Q: The target is the bacterial [ribosomal protein bS18]-alanine N-acetyltransferase: MRIERVSFPKPWTRAMFEGELKNPVSSAYTLKVRPDDDELAAYIVFWIVHGEAHILNIAVDPRWRGRGVASRLLGFVLQIMKRRMVYEVFLEVRVSNEYAKSLYKKFGFREAFIRRNYYGDEDAIVMVLDL

The starting antibody Fv is: VH: EVQLVESGGGLIQPGGSLRLSCAASGLNISSHGMSWVRQAPGKGLEWVSVIVGIGIIDYADSVKGRFTISRDNSKNTLYLQMNSLRAEDTAVYYCARLFGESGSWGQGTLVTVSS VL: DIQMTQSPSSLSASVGDRVTITCQASQDISDRLNWYQQKPGKAPKLLIYDATSLKTGVPSRFSGSGSGTDFTFTISSLQPEDIATYYCQQNYELPFTFGQGTRLEIK

Structure prediction before any mutation:
């Protein structure tokens, strides 16, 4: 829960995270600081439905930012999606989040369109990756 | 060969309901965004609704609360449920992909809302 | 909503002429603009996407240019089969919007 509270202006609560894990199309992966430790460096939550995926959340503990943690976790999950025959991946990101946009562009995501006021206090850019 | 075929249009009285279907072949309707676009007789094109991926749905203000877009991926079919129809909803309704190089349109189905 | 304004509303030209249609967005839409051709009684067809990219199979006499708010669609040498109404459309921001159309006729 520590990672979730620090990563976003409105971070996912434990209840929101646990509620999404009950959704049968949801998947979540974590990157632990140590293999046998419950301390998380990052996590990612996504949906896969047939050949389509939607990344709901990626969060990295502030202590581990700038070390390629998000990149490693995202790359791992995209390989899972390829093996599951996913051909298209969507996500939303705050228009002001230059770091995340740059990260997604490195993986081949492109900006598709804007959802106005999606976050309540900010617009979202929808980004898409064709696999 | 991509083919989009709309159906379900017809004559209906104001306040009535219709459900439009768009059967697709040669493309997967769950891939990329799919839209409904309408064209009133003698008028220009008006975007009505979009469904993108699993979780993105939006509507033109003129139809919000009355129209619902959906799809059945097992039938590769897009739907538009239209409720509380008004005379100004009279148009040819197209299903279309409005995003990227793969843009495609069906032939359209006419909806006429008249007393 | 982003308003798209086309000019002219209608146009007559001779076979072989260069034809230019413009489209102005009410705000910066980057290059997120498509051009469509609609022949009488038919559904629209995509000609140009992302302002300048020609769809595969579309004749090279069609081209597009511009970014930001001002966009231009050009037919370098008008052919008889180009009689149609032409629409621009932005897909930068929901709701997606179309220009009012330009009706092109042969003199």
């Amino acid at each position: 829960m520590r990672i979730e509270r620090v990563s976003f202006p409105k971070p996912w609560t434990r209840a929101m995270f646990e509620g999404e894990l009950k959704n049968p199309v949801s998947s979540a992966y974590t990157l632990k600081v140590r293999p046998d430790d419950d301390e998380l460096a990052a996590y990612i939550v996504f949906w896969i439905v047939h050949g389509e995926a939607h990344i709901l959340n990626i969060a990295v503990d502030p202590r581990w930012r700038g070390r390629g943690v998000a990149s490693r976790l995202l790359g791992f999950v995209l390989q899972i999606m390829k093996r599951r025959m996913v051909y298209e991946v969507f996500l939303e990101v705050r228009v002001s989040n230059e770091y995340a946009k740059s990260l997604y562009k490195k993986f081949g995501f492109r900006e598709a369109f804007i959802r106005r006021n999606y976050y309540g206090d900010e617009d979202a850019i929808v980004m898409v990756l064709d696999l | 060969e991509v083919q989009l075929v709309e159906s379900g249009g017809g004559l209906i009285q104001p306040g009535g309901s219709l459900r439009l279907s768009c059967a697709a072949s040669g493309l997967n309707i769950s891939s990329h965004g799919m839209s409904w676009v309408r064209q009133a007789p003698g008028k220009g094109l008006e975007w009505v609704s979009v469904i993108v991926g699993i979780g993105i749905i939006d509507y033109a203000d003129s139809v919000k609360g009355r129209f619902t877009i959906s799809r059945d991926n097992s039938k590769n079919t897009l739907y538009l449920q239209m409720n509380s129809l008004r005379a100004e909803d009279t148009a040819v309704y197209y299903c279309a992909r409005l995003f990227g190089e793969s843009g495609s349109w069906g032939q359209g189905t006419l909806v006429t809302v008249s007393s | 909503d982003i308003q798209m304004t086309q000019s002219p509303s209608s146009l007559s030209a001779s076979v072989g002429d260069r034809v230019t249609i413009t489209c102005q967005a009410s705000q910066d839409i980057s290059d997120r603009l498509n051009w469509y051709q609609q022949k009488p009684g038919k559904a629209p067809k995509l000609l140009i996407y992302d302002a300048t990219s020609l769809k595969t199979g579309v004749p090279s006499r069609f081209s597009g240019s511009g970014s930001g708010t001002d966009f231009t669609f050009t037919i370098s040498s008008l052919q008889p089969e180009d009689i149609a109404t032409y629409y621009c459309q932005q897909n930068y921001e929901l709701p997606f919007t179309f220009g009012q159309g330009t009706r092109l006729e042969i003199k």

How does it sit?

A: It lies across the target's strands and neighboring loops. CDR-H1 meets Tyr87 and Glu88, CDR-H2 covers a patch including Trp47, Phe90 and Phe113, and CDR-L3 pairs backbone to backbone with Ile114. Antibody residues carry H: or L:, target residues have no prefix, and numbering is sequential along each chain. Structures and outcomes are computed, not measured, reflecting how a prediction model rates each variant's interface.

Q: H:Val52 rests against Phe90 and Phe113. What does H:Val52Asn do?

A: It is predicted to destabilize the complex, and no reliable pose emerges. A polar amide probably suits these aromatic rings poorly.

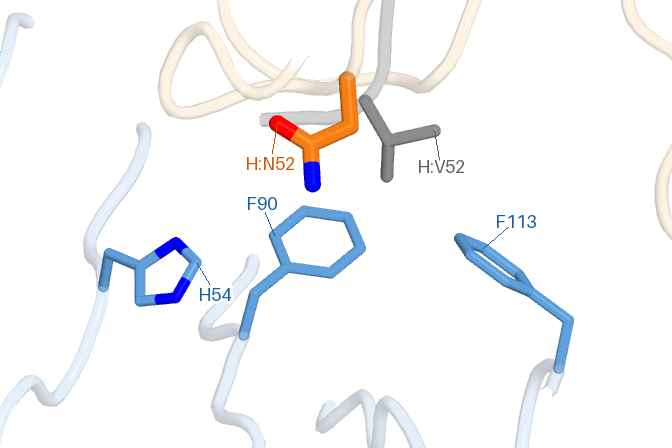
H:Val52Asn overlaid on the earlier pose near Phe90 and Phe113, with the old side chain gray, the new orange and target residues blue. Only one of the repeated predictions is pictured each time, with dashes for its possible hydrogen bonds; the text follows the consensus of the predictions, so the two can differ.

Q: L:Arg32 touches Ala112 and hydrogen-bonds to the backbone of Glu111 and Ala112. What about L:Arg32Gly?

A: The design underperforms in silico, and its placement is uncertain. Glycine presumably leaves that strand edge without a partner.

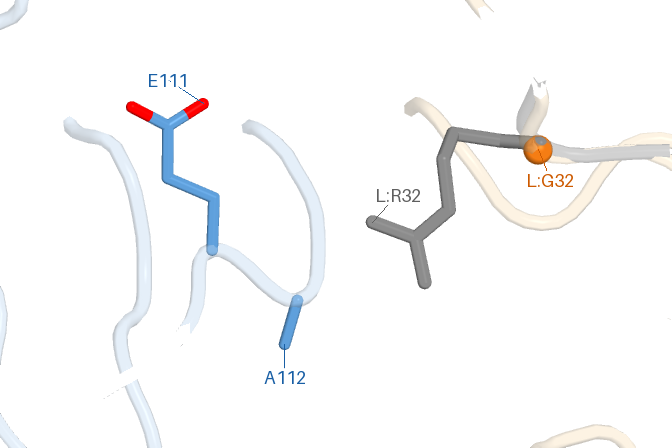
L:Arg32Gly overlaid on the earlier pose beside Glu111 and Ala112.

Q: H:Asn28 grazes Tyr87, and H:Gly53 grazes Glu52 and Phe90. How do H:Asn28His and H:Gly53Ala fare together?

A: They score below the incumbent, still the starting design. No dependable pose explains why, and neither substitution can be singled out.

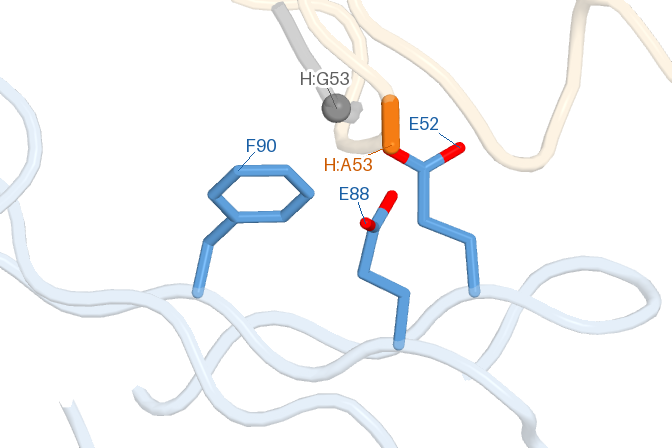
H:Gly53Ala overlaid on the earlier pose near Glu52, Glu88 and Phe90.

Q: And H:Ser30Asn, where serine hydrogen-bonds to Tyr87?

A: It is computed to be unfavorable. The pose is unresolved, but the longer amide may be unable to reproduce serine's bond.

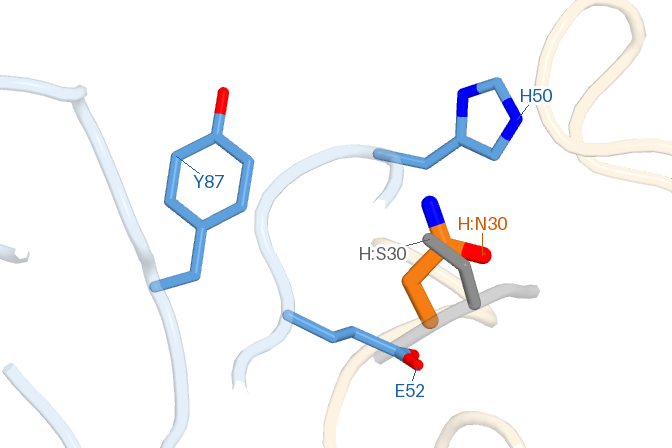
H:Ser30Asn with target His50, Glu52 and Tyr87.

Q: H:His32 hydrogen-bonds to Arg110 and, through backbone, to Glu88. What follows from H:His32Arg?

A: This design is predicted to bind more tightly and becomes the incumbent. Arginine keeps the backbone bond and forms salt bridges with Glu88 and Asp130. Elsewhere, H:Ile54 reaches His54 and H:Asn73 bonds to Glu52. The gain may owe as much to the loops resettling without histidine's ring as to the charge.

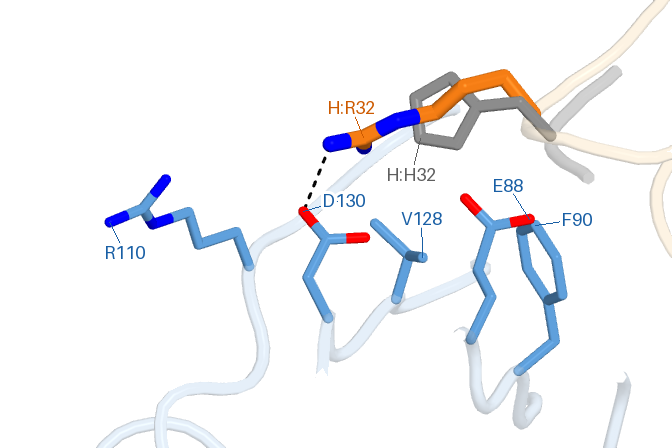
H:His32Arg with Glu88, Arg110 and Asp130.

Q: L:Glu93 now lies against Ile114, close to Asp123. What does L:Glu93Met bring?

A: It outperforms the incumbent in silico and is carried forward. Methionine keeps the Ile114 contact, and the likely benefit is removing a negative charge beside an acidic residue.

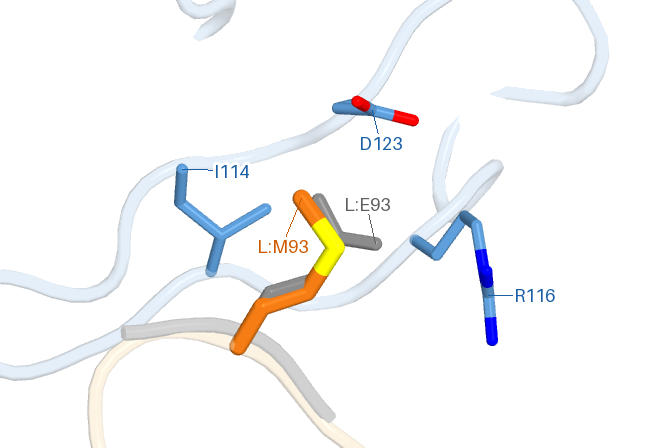
L:Glu93Met with Ile114, Arg116 and Asp123.

Q: H:Ile54 nestles among Trp47, Val49, Glu52, Ala53 and His54. How does H:Ile54Met compare?

A: It is predicted to bind more weakly. Methionine packs only against Val49, with a backbone bond to Glu52. Branched isoleucine seems to fill this site better than a flexible chain.

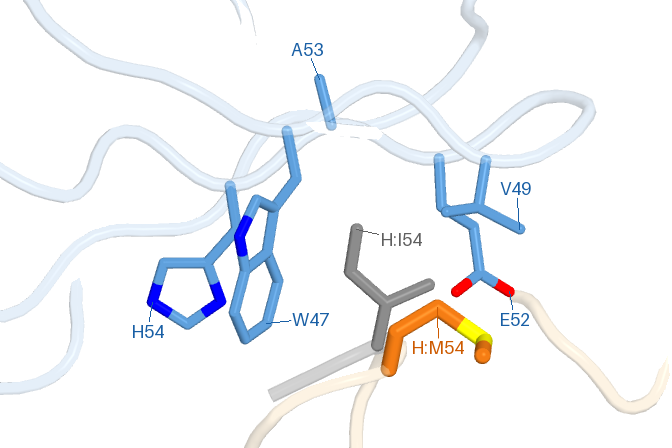
H:Ile54Met with Trp47, Val49, Glu52, Ala53 and His54.

Q: L:Phe96 leans on Phe113. What happens with L:Phe96Tyr?

A: The design scores below the incumbent. Tyrosine scarcely reaches Phe113, and H:Phe99 shifts from Phe113 to Ala112. The added hydroxyl probably disturbs the packing around that ring.

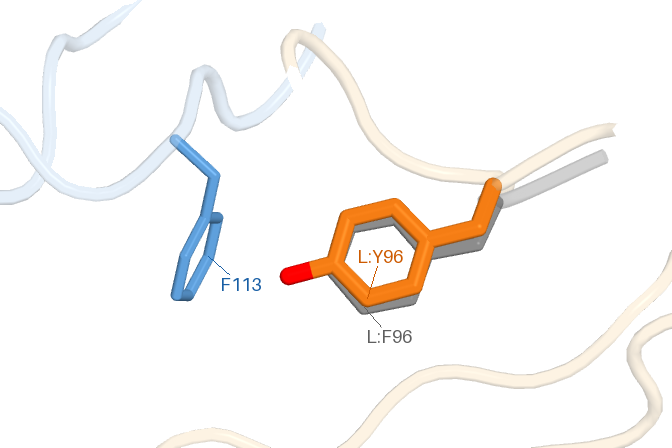
L:Phe96Tyr beside Phe113.

Q: H:Ile56 contacts His54, Phe113, Arg115 and Val126. What about H:Ile56Tyr?

A: It is predicted to destabilize the complex severely, with no trustworthy pose. Tyrosine is plausibly too bulky for a site enclosed by these neighbors.

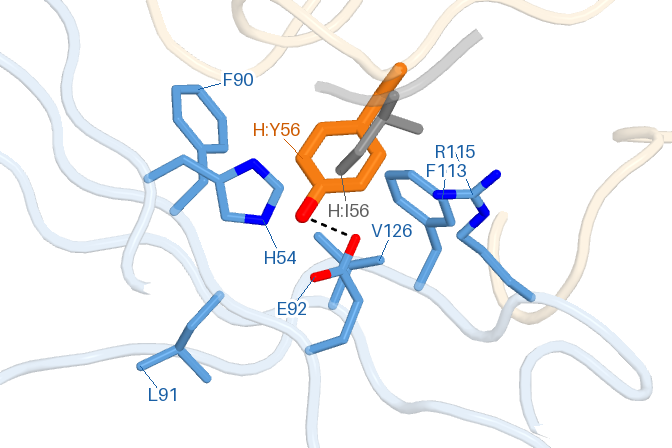
H:Ile56Tyr with His54, Phe113, Arg115 and Val126.

Q: Returning to L:Phe96 and its Phe113 contact, what does L:Phe96Val do?

A: It underperforms in silico. Valine makes no lasting target contact, apparently being too short. Taken with tyrosine, this suggests the position needs both reach and a nonpolar tip.

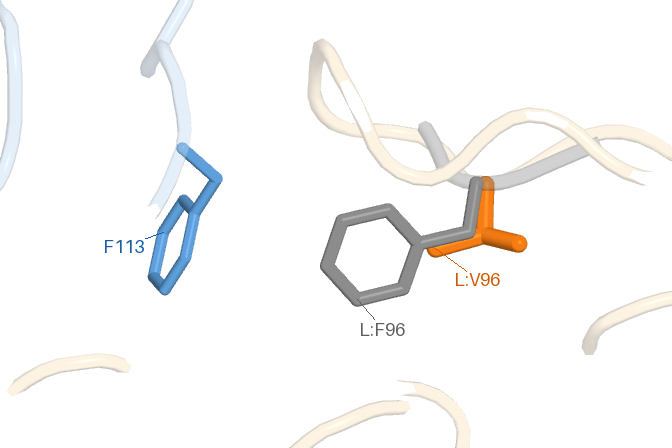
L:Phe96Val beside Phe113.

Q: H:Gly53 skims Glu52 and Phe90, while L:Asn91 skims Ala112 and Phe113. How do H:Gly53Arg and L:Asn91Leu fare?

A: The pair is computed to be strongly unfavorable. Arginine packs against Glu52 and Phe90 and forms salt bridges with Glu52 and Glu88, while leucine stays peripheral. However, H:Ile54 loses Ala53, H:Ile56 loses His54, and H:Asn73 loses Glu52. The new contacts may come at the cost of displacing CDR-H2, though neither substitution is isolated.

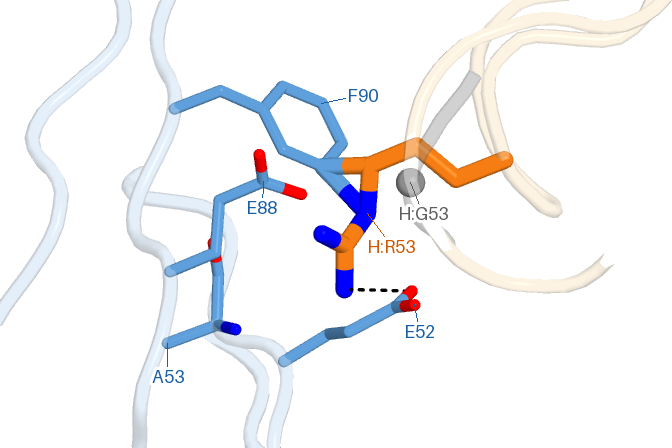
H:Gly53Arg with Glu52, Ala53, Glu88 and Phe90.

Q: H:Ser31 hydrogen-bonds to Glu88. What comes of H:Ser31Thr?

A: It scores level with the incumbent and is not kept. Threonine trades that bond for packing against Tyr87, apparently an even exchange.

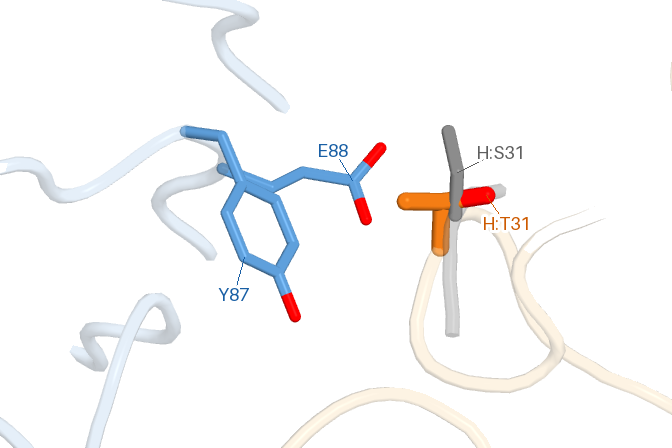
H:Ser31Thr with Tyr87 and Glu88.

Q: H:Gly55 brushes Trp47, His54 and Arg115, and H:Phe99 sits against Phe113. What about H:Gly55Arg with H:Phe99Leu?

A: Together they are predicted to stabilize the complex, giving a new incumbent. Arginine lies against Trp47, His54 and Leu56, while leucine preserves the Phe113 contact. The long side chain may cover surface that glycine leaves open, but the credit belongs to the pair.

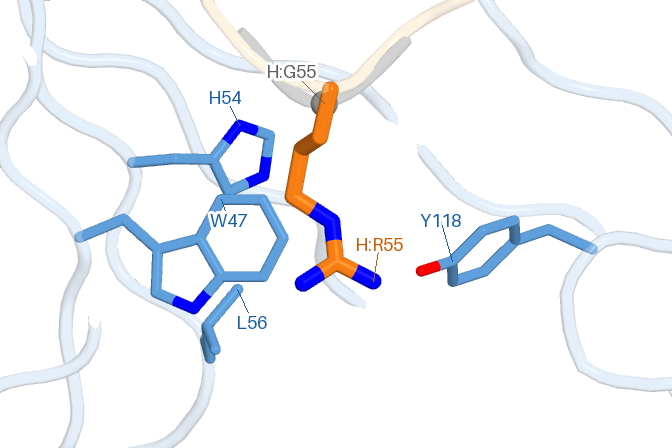
H:Gly55Arg with Trp47, His54 and Leu56.

Q: L:Tyr92 packs against Ile114 and shares a backbone hydrogen bond with it. What does L:Tyr92Trp change?

A: Predicted binding is about the same, so tyrosine stays. Tryptophan keeps both interactions and also touches Glu111 and Ile125, but the extra contact brings no evident gain.

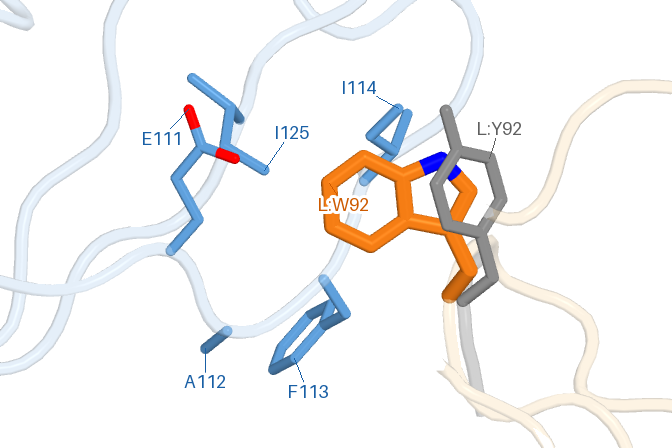
L:Tyr92Trp with Glu111, Ile114 and Ile125.

Q: H:Ser31 now only brushes Tyr87 and Glu88, and L:Tyr92 still holds Ile114. How do H:Ser31Arg and L:Tyr92His fare?

A: They are computed to be neutral and are not adopted. Arginine packs against Tyr87, H:Asn28 loses its bond to that residue, and histidine keeps both Ile114 interactions. At L:92, the backbone bond may matter more than which ring is present.

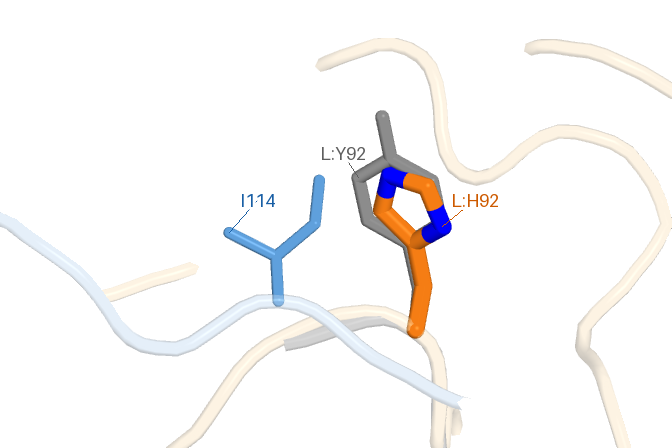
L:Tyr92His beside Ile114.

Q: H:Arg32 has its backbone bond to Glu88 and a salt bridge with Asp130, and lies near the positive Arg110. What about H:Arg32Asn?

A: It roughly ties the incumbent in silico, so arginine remains. Asparagine retains only the backbone bond. Losing the attraction to Asp130 may be offset by escaping repulsion from Arg110, so the salt bridge appears dispensable.

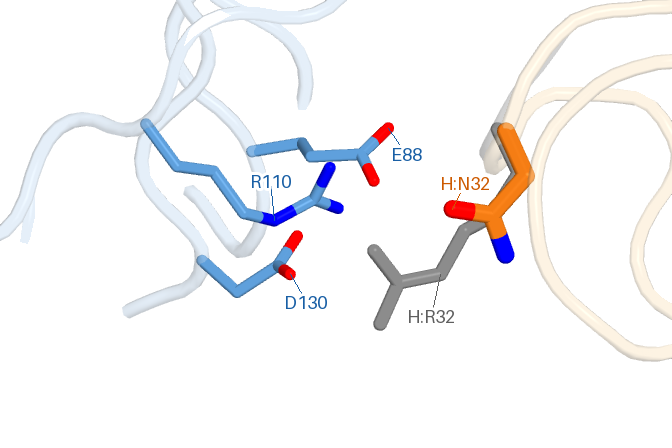
H:Arg32Asn with Glu88, Arg110 and Asp130.

Q: Which design comes out best?

A: The one carrying H:His32Arg, H:Gly55Arg, H:Phe99Leu and L:Glu93Met. It scores far above the start, with a confidently predicted interface.

Its sequence is: VH: EVQLVESGGGLIQPGGSLRLSCAASGLNISSRGMSWVRQAPGKGLEWVSVIVGIRIIDYADSVKGRFTISRDNSKNTLYLQMNSLRAEDTAVYYCARLLGESGSWGQGTLVTVSS VL: DIQMTQSPSSLSASVGDRVTITCQASQDISDRLNWYQQKPGKAPKLLIYDATSLKTGVPSRFSGSGSGTDFTFTISSLQPEDIATYYCQQNYMLPFTFGQGTRLEIK

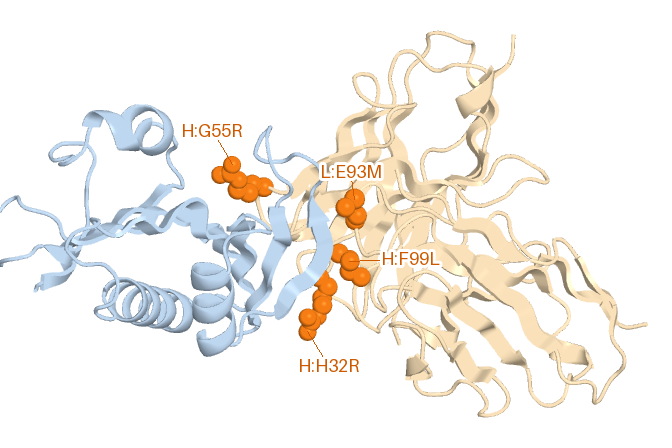
The whole final complex, with the target pale blue, the antibody pale orange and side chains differing from the start as orange spheres.

Q: What does this target want from a binder?

A: The predictions favor a closely fitted nonpolar core: valine at H:52 against Phe90 and Phe113, isoleucines at H:54 and H:56, and phenylalanine at L:96 against Phe113. Arginine at H:55, over Trp47, is favored in combination with leucine at H:99.

Around that core, they favor serine at H:30 for Tyr87, arginine at L:32 for the Ala112 backbone, and an uncharged methionine at L:93 near Asp123. Backbone bonds from H:32 to Glu88, and from L:92 and L:94 to Ile114, persist in the best design. Arginine or asparagine serves at H:32, while H:31 and L:92 tolerate the alternatives tried.

They disfavor polarity at H:52, an unbranched chain at H:54, a bulky ring at H:56, a shorter or hydroxyl-tipped residue at L:96, and an acid at L:93. Glycine is the safer choice at H:53, although its replacements appear only in pairs. Added contacts alone do not guarantee tighter predicted binding, especially when existing packing is lost.